# A nanobody against a YdhG-like domain

The site poses a problem of mixed chemistry. Its helices set small alanines and other nonpolar residues beside long arginines, with acidic side chains scattered around them, so a binder has to cover greasy surface while accommodating both signs of charge. The target is a YdhG-like domain-containing protein from Actinomycetes, and the binder is a nanobody (VHH). All structures and effects described here are computed predictions, unverified by experiment.

Target sequence: MEPSAEIDGLIARHPDWRGAALAEARRVILSVDDGIVEGWKYMGSPARDLDGPLIVGDIFKAKVKLGFQYGASLDDPEGIFNGEQRRLYELLEGDVVDEEALAGLVRAAIERNRNTKAESRTK

Starting nanobody: QVQLQESGGGLVQAGGSLRLSCAVSGISASKLYNYWYRQAPGKQRELVAIILTSDTPLYADSAKGRFTISRDNTKNTVYLQMDNLKPEDTAVYYCNAFIRKKQYWGQGTQVTVSS

Numbering is sequential along each chain and follows no antibody scheme. Each round applies its substitutions to the parent, the best design up to that point. Substitutions always refer to the binder.

## CDR1 and CDR3 along the target's helices

Round 1 combines Y33H in CDR1 with K101G in CDR3. In this variant, predicted recognition of the target is far poorer than in the parent. The parent's Y33 hydrogen-bonds to target D8 and R26, while its K101 rests against target D34 and hydrogen-bonds to the backbone of D34 and I36. Glycine has no side chain to do this, but the variant cannot be placed reliably and the two effects cannot be separated. Both are discarded.

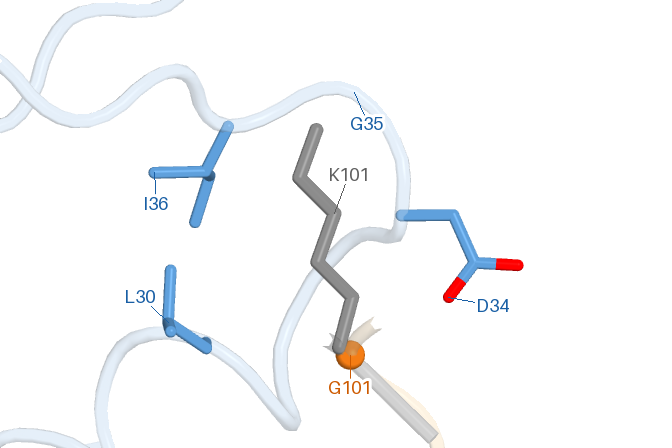
K101G near target L30, D34 and I36, with the variant laid onto the parent's pose, the old side chain gray, the new one orange and target residues blue. Each close-up shows one of several predicted models, with close polar atoms joined by dashes; a bond that most other predictions lack is treated as absent in the text.

Round 2 tests Y33H alone. If the binder undergoes this substitution, its complex is predicted to form far less readily. Again no dependable binding geometry emerges. Histidine is shorter than tyrosine and may fit poorly between target D8 and R26. It is enough for a large loss without K101G, whose own effect stays unknown. The parent is unchanged.

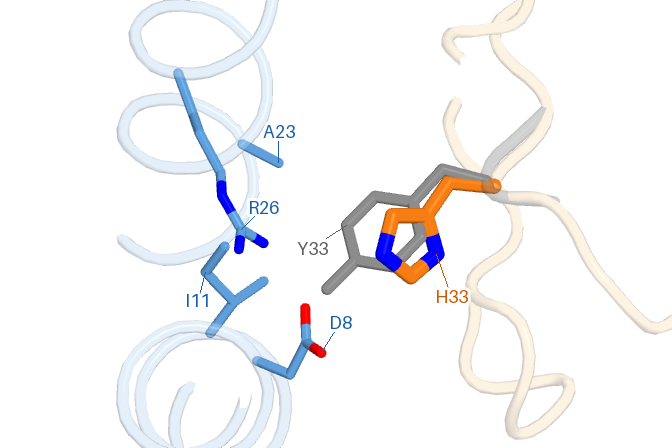
Y33H near target D8, I11, A23 and R26, with the variant laid onto the parent's pose.

Round 3 makes Y35F in CDR1. With it, the binder is expected to bind more tightly. Phenylalanine gives up the tyrosine's hydrogen bond to the backbone of target A23 but still lies against A23 and R27. A helical backbone already has its own hydrogen-bonding partners, so the hydroxyl may cost more to bury than it repays. Binder Y33 also settles against target D8, while binder K101 eases away from D34. Y35F is carried forward.

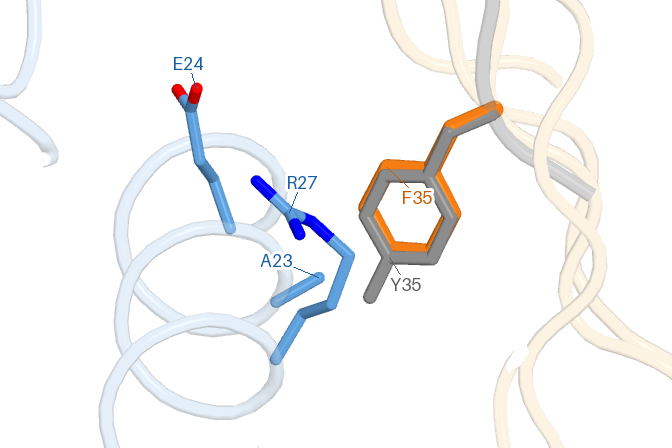
Y35F with target A23, E24 and R27.

## CDR2 and the margins of the interface

Round 4 introduces I50P in CDR2. Were the binder to take this on, the predicted result would be a loss of binding. The parent's I50 covers target A20, whereas proline makes no lasting contact. Binder L52 also leaves target A12, although binder F35 gains E24. Proline probably lacks the reach to cover the alanine and may distort the backbone around it. Isoleucine stays.

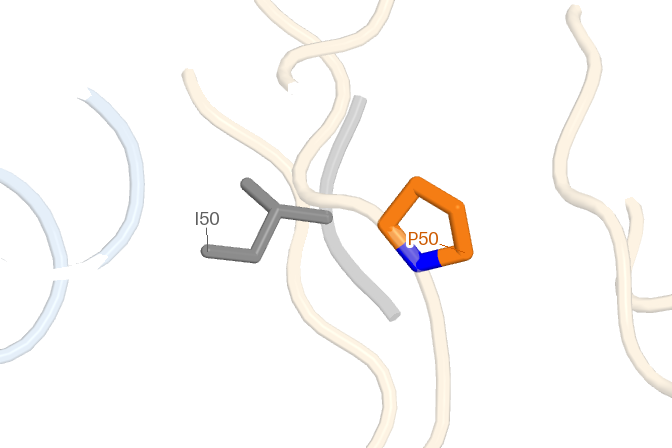
I50P, with the parent laid onto the new pose and no target residue close enough to draw.

Round 5 pairs K31T in CDR1 with P57L in CDR2. Predicted recognition of the target improves over the parent. Neither position holds a contact before or after. Elsewhere, binder T56 comes against target P15, and framework Q44 hydrogen-bonds to the backbone of target E99. Replacing a proline could let CDR2 settle differently, but that is an inference, and neither substitution can be credited alone. Both join the parent.

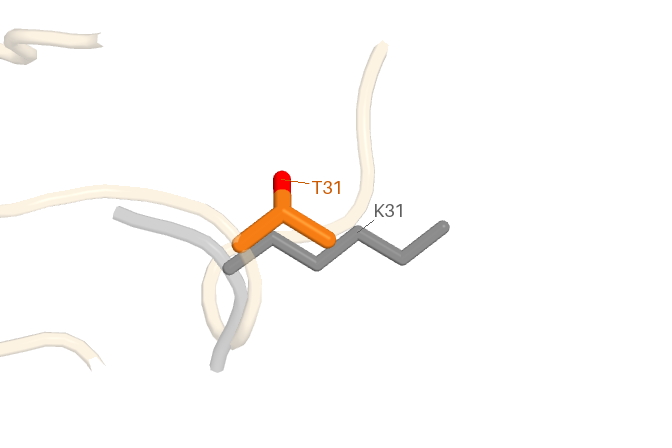
K31T, with no target residue close enough to draw.

Round 6 combines L58G in CDR2 with F98Y in CDR3. The complex is predicted to form far less readily. In the parent, L58 covers target P15 and A20, and F98 lies against target R26, R27 and L30. The variant has no trustworthy pose. Glycine removes a nonpolar side chain and tyrosine adds a hydroxyl to a closely packed ring, so either could be responsible. Neither is kept.

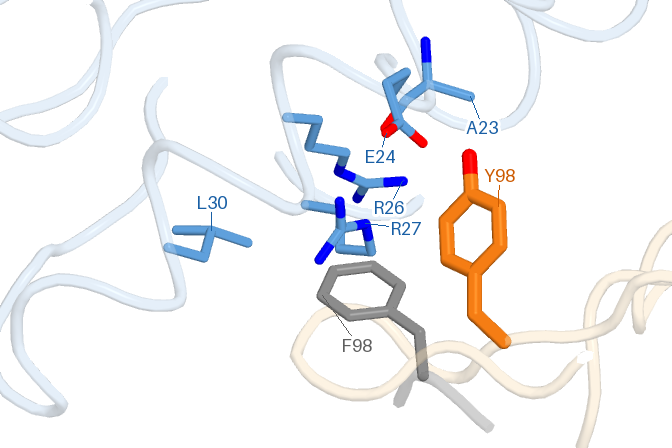
F98Y with target A23, R26, R27 and L30.

## The surface from target D8 to R27

Round 7 makes Y33D in CDR1. The binder is expected to bind about as tightly as the parent. Aspartate loses the hydrogen bonds to target D8 and R26 and finds no persistent replacement, and binder L52 loses its contact with target I11. The contacts do not explain why this is tolerated when histidine is not. The tyrosine's hydrogen bonds are evidently dispensable in this variant, so their loss alone is unlikely to account for round 2. The parent retains Y33.

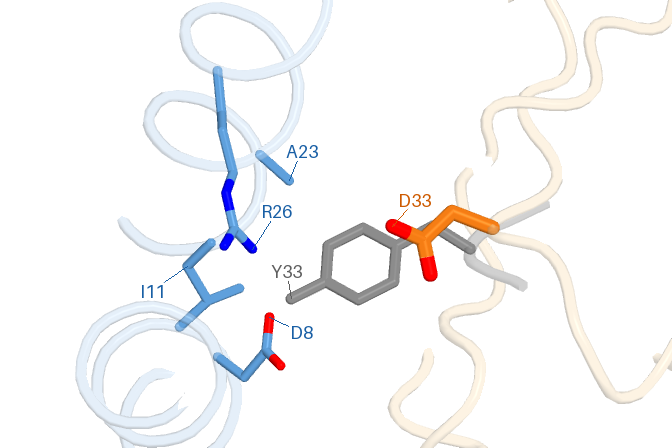
Y33D with target D8, I11, A23 and R26.

Round 8 places I50K in CDR2. The predicted result is a large loss of binding, and no convincing arrangement of the complex is found. Isoleucine meets target A20, whose methyl group can do nothing to stabilize a charge. Lysine would probably have to shed water without adequate compensation, even with target E24 nearby. The substitution is dropped.

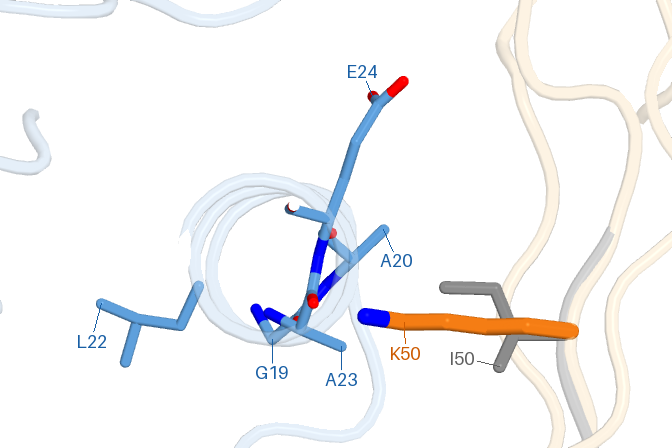
I50K near target G19, A20, A23 and E24, with the variant laid onto the parent's pose.

Round 9 joins L58V in CDR2 to Q103D in CDR3. In this variant, predicted recognition is poorer than in the parent. Valine still touches target P15 and A20, and aspartate turns the glutamine's hydrogen bond with target R27 into a salt bridge. Binder K101 gains target L30, while binder Q44 loses its bond to E99. The smaller valine may fit less snugly, or the new charge may be costly to desolvate. Either way, a new salt bridge does not guarantee a better design, and the parent stands.

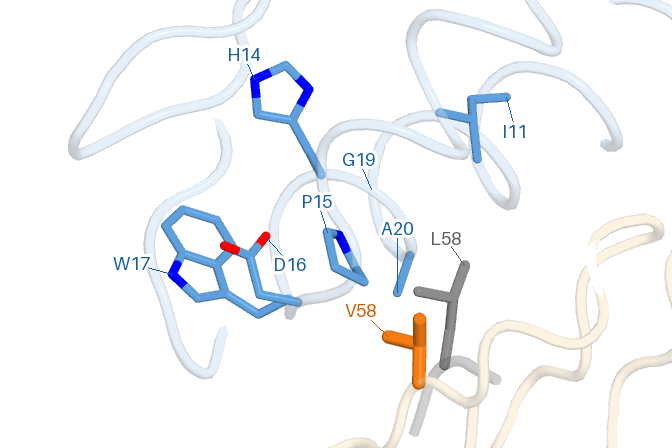
L58V with target I11, P15, G19 and A20.

## The CDR3 side and the loop edges

Round 10 combines S54L in CDR2 with N96W in CDR3. The complex is predicted to form far less readily. The parent's S54 only grazes target A12, and its N96 only brushes target R27. With both enlarged, the binder cannot be positioned with any certainty. Light contact need not mean spare room, and crowding at either position is plausible. Both are set aside.

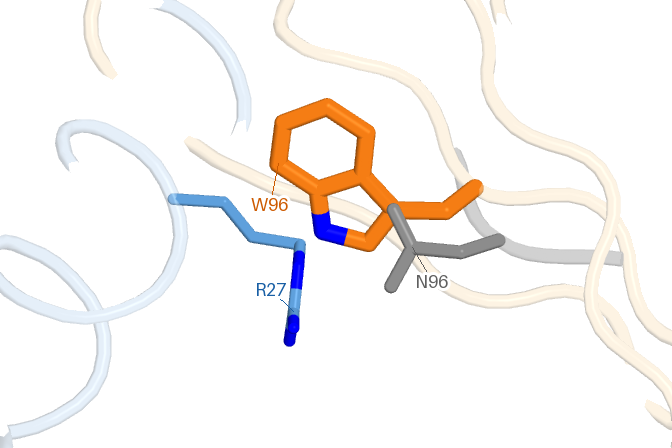
N96W with target R27.

Round 11 makes L32A in CDR1 and R100D in CDR3. With this pair, the binder is expected to bind more tightly. Position 32 stays clear of the target, and aspartate gives up the arginine's contact with target S4. The gains appear elsewhere: binder Y33 reaches target A23, K101 meets target L30, and Q103 hydrogen-bonds to target S31. The framework lets go of the target at Q44–E99 and L47–E24. The loops may seat better with the smaller side chains, though the share of each is unknown. Both are carried forward.

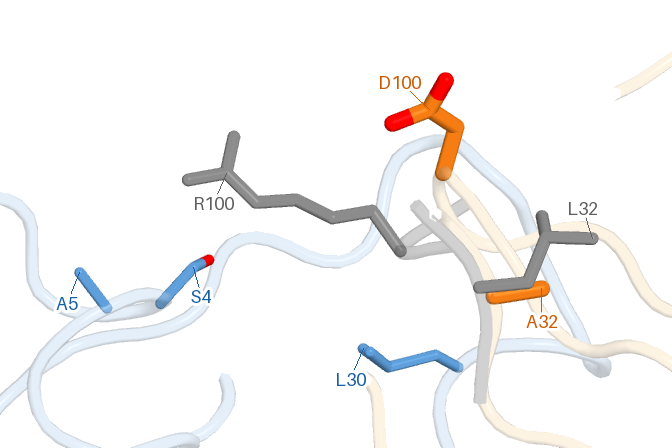
R100D and L32A with target S4, A5 and L30.

Round 12 pairs L58G in CDR2 with F98P in CDR3. Were the binder to take these on, the predicted result would be a large loss of binding. The leucine over target P15 and A20 and the ring against target R26, R27 and L30 are both gone, and no reliable pose remains. Lost nonpolar coverage is a likely cause. Because round 6 also contains L58G, neither round isolates position 98. The parent is retained.

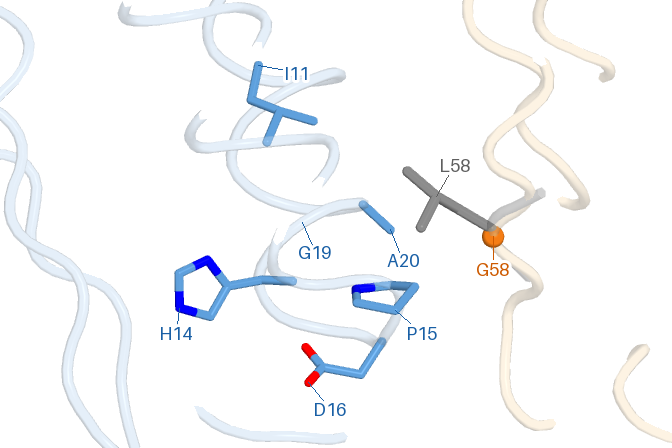
L58G near target I11, P15, G19 and A20, with the variant laid onto the parent's pose.

## The helix from target A20 to S31

Round 13 combines Y33E in CDR1 with N96Y in CDR3. Predicted recognition is far poorer than in the parent. Glutamate forms a salt bridge with target R26 but sits close to the like charge of target D8, and it loses the tyrosine's contacts with I11 and A23. The new Y96 presses against target R27, while binder F98, F35 and I50 lose R27, A23 and A20 respectively. Repulsion, displacement by the added ring, or both may be at work. Neither substitution is kept.

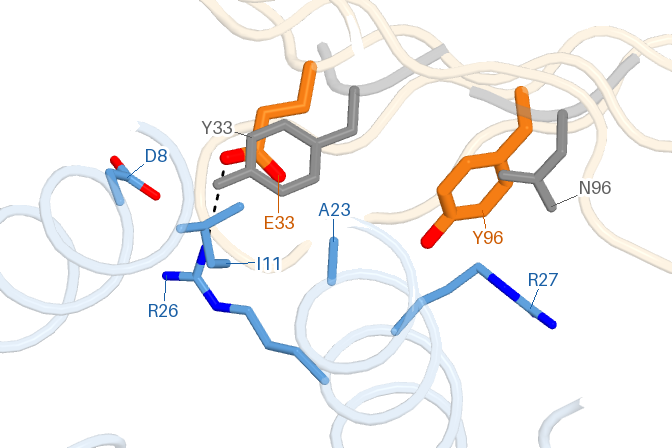
Y33E and N96Y with target D8, I11, A23, R26 and R27.

Round 14 joins Y33H in CDR1 to S54F in CDR2. The complex is predicted to form far less readily. Histidine keeps a hydrogen bond to target D8 but loses R26, I11 and A23, and binder F35 also comes off A23. F54 makes no lasting contact where serine skimmed target A12. The result agrees with round 2, so it says little about S54F itself. The pair is discarded.

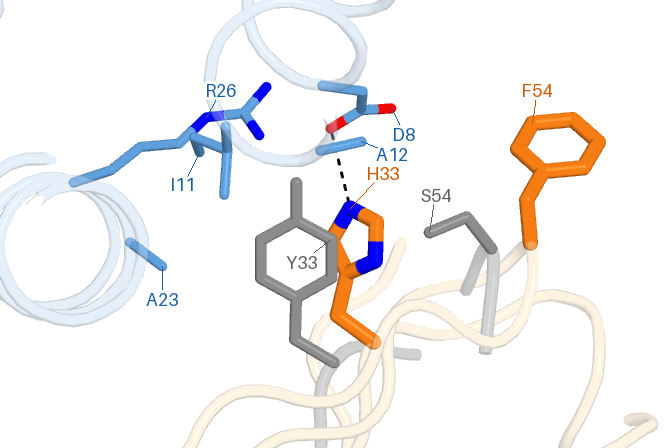
Y33H and S54F with target D8, I11, A12, A23 and R26.

Round 15 tests I50Y in CDR2. The binder is expected to bind far less tightly. Tyrosine keeps target A20 and adds E24, but binder L52 loses target I11 and A12, and binder L58 shifts from target P15 to W17. The larger ring seems to pry its neighbors out of place. Taken with proline and lysine, this suggests that position 50 needs a nonpolar side chain of about isoleucine's size and shape. I50 stays.

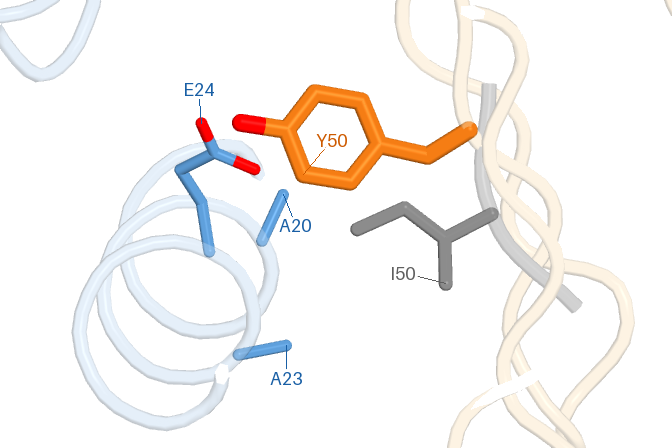
I50Y with target A20, A23 and E24.

Round 16 makes Q103N in CDR3. The predicted result is essentially no change in binding. Asparagine preserves the hydrogen bonds to target R27 and S31 while lying less closely against S31, and framework Q44 and L47 pick up target E100 and E24 respectively. The amide appears to serve at either length. The parent keeps Q103.

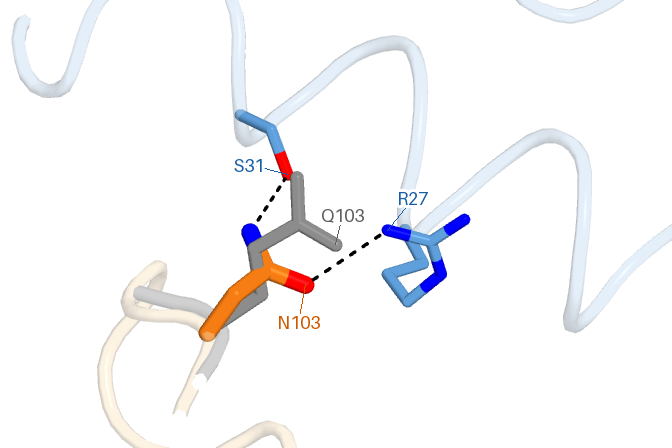
Q103N with target R27 and S31.

## The whole interface

The best design is the one from round 11, carrying K31T/L32A/Y35F/P57L/R100D. It is predicted to bind far better than the starting nanobody, and its interface is modelled with confidence.

Final nanobody: QVQLQESGGGLVQAGGSLRLSCAVSGISASTAYNFWYRQAPGKQRELVAIILTSDTLLYADSAKGRFTISRDNTKNTVYLQMDNLKPEDTAVYYCNAFIDKKQYWGQGTQVTVSS

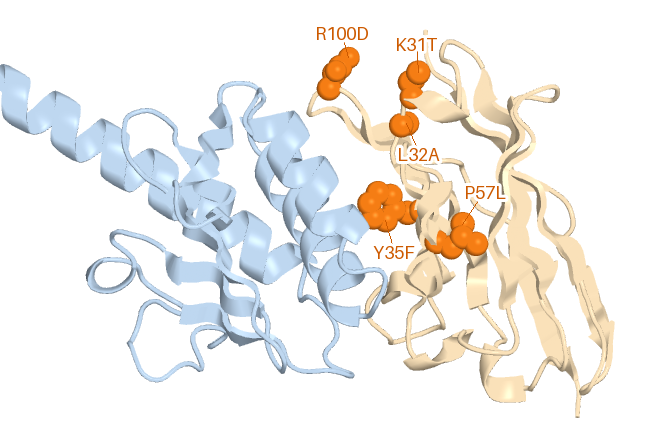
The final complex, with the target pale blue, the binder pale orange and the side chains that differ from the start as orange spheres.

The predictions favor a close, largely aromatic fit around target R27, which meets binder F35, Y37, F98 and W105. Phenylalanine is preferred to tyrosine at position 35, the only gain traced to a single substitution. Binder Y37 hydrogen-bonds to target E24 and R27, and either amide at position 103 serves R27 and S31. Binder Y33 spans target D8, I11, A23 and R26, although aspartate is tolerated there.

On the target's nonpolar patch, the predictions favor medium-sized aliphatic side chains: binder I50 over A20, L52 against I11 and A12, and L58 over P15 and A20. At the rim, binder R45 and K102 form salt bridges with target E99 and D34, and binder K101 bonds to the backbone of target I36. These rim contacts, like those of Y37, L52 and W105, are never tested in isolation. Positions with little or no contact also deserve attention, since the other gains come from them.

The predictions disfavor histidine at binder position 33, and proline, lysine or tyrosine at 50. On weaker evidence from paired substitutions, they also argue against glutamate at 33, shrinking L58, replacing F98, adding bulk at 54 or 96, and accepting a new salt bridge at the expense of the surrounding nonpolar fit.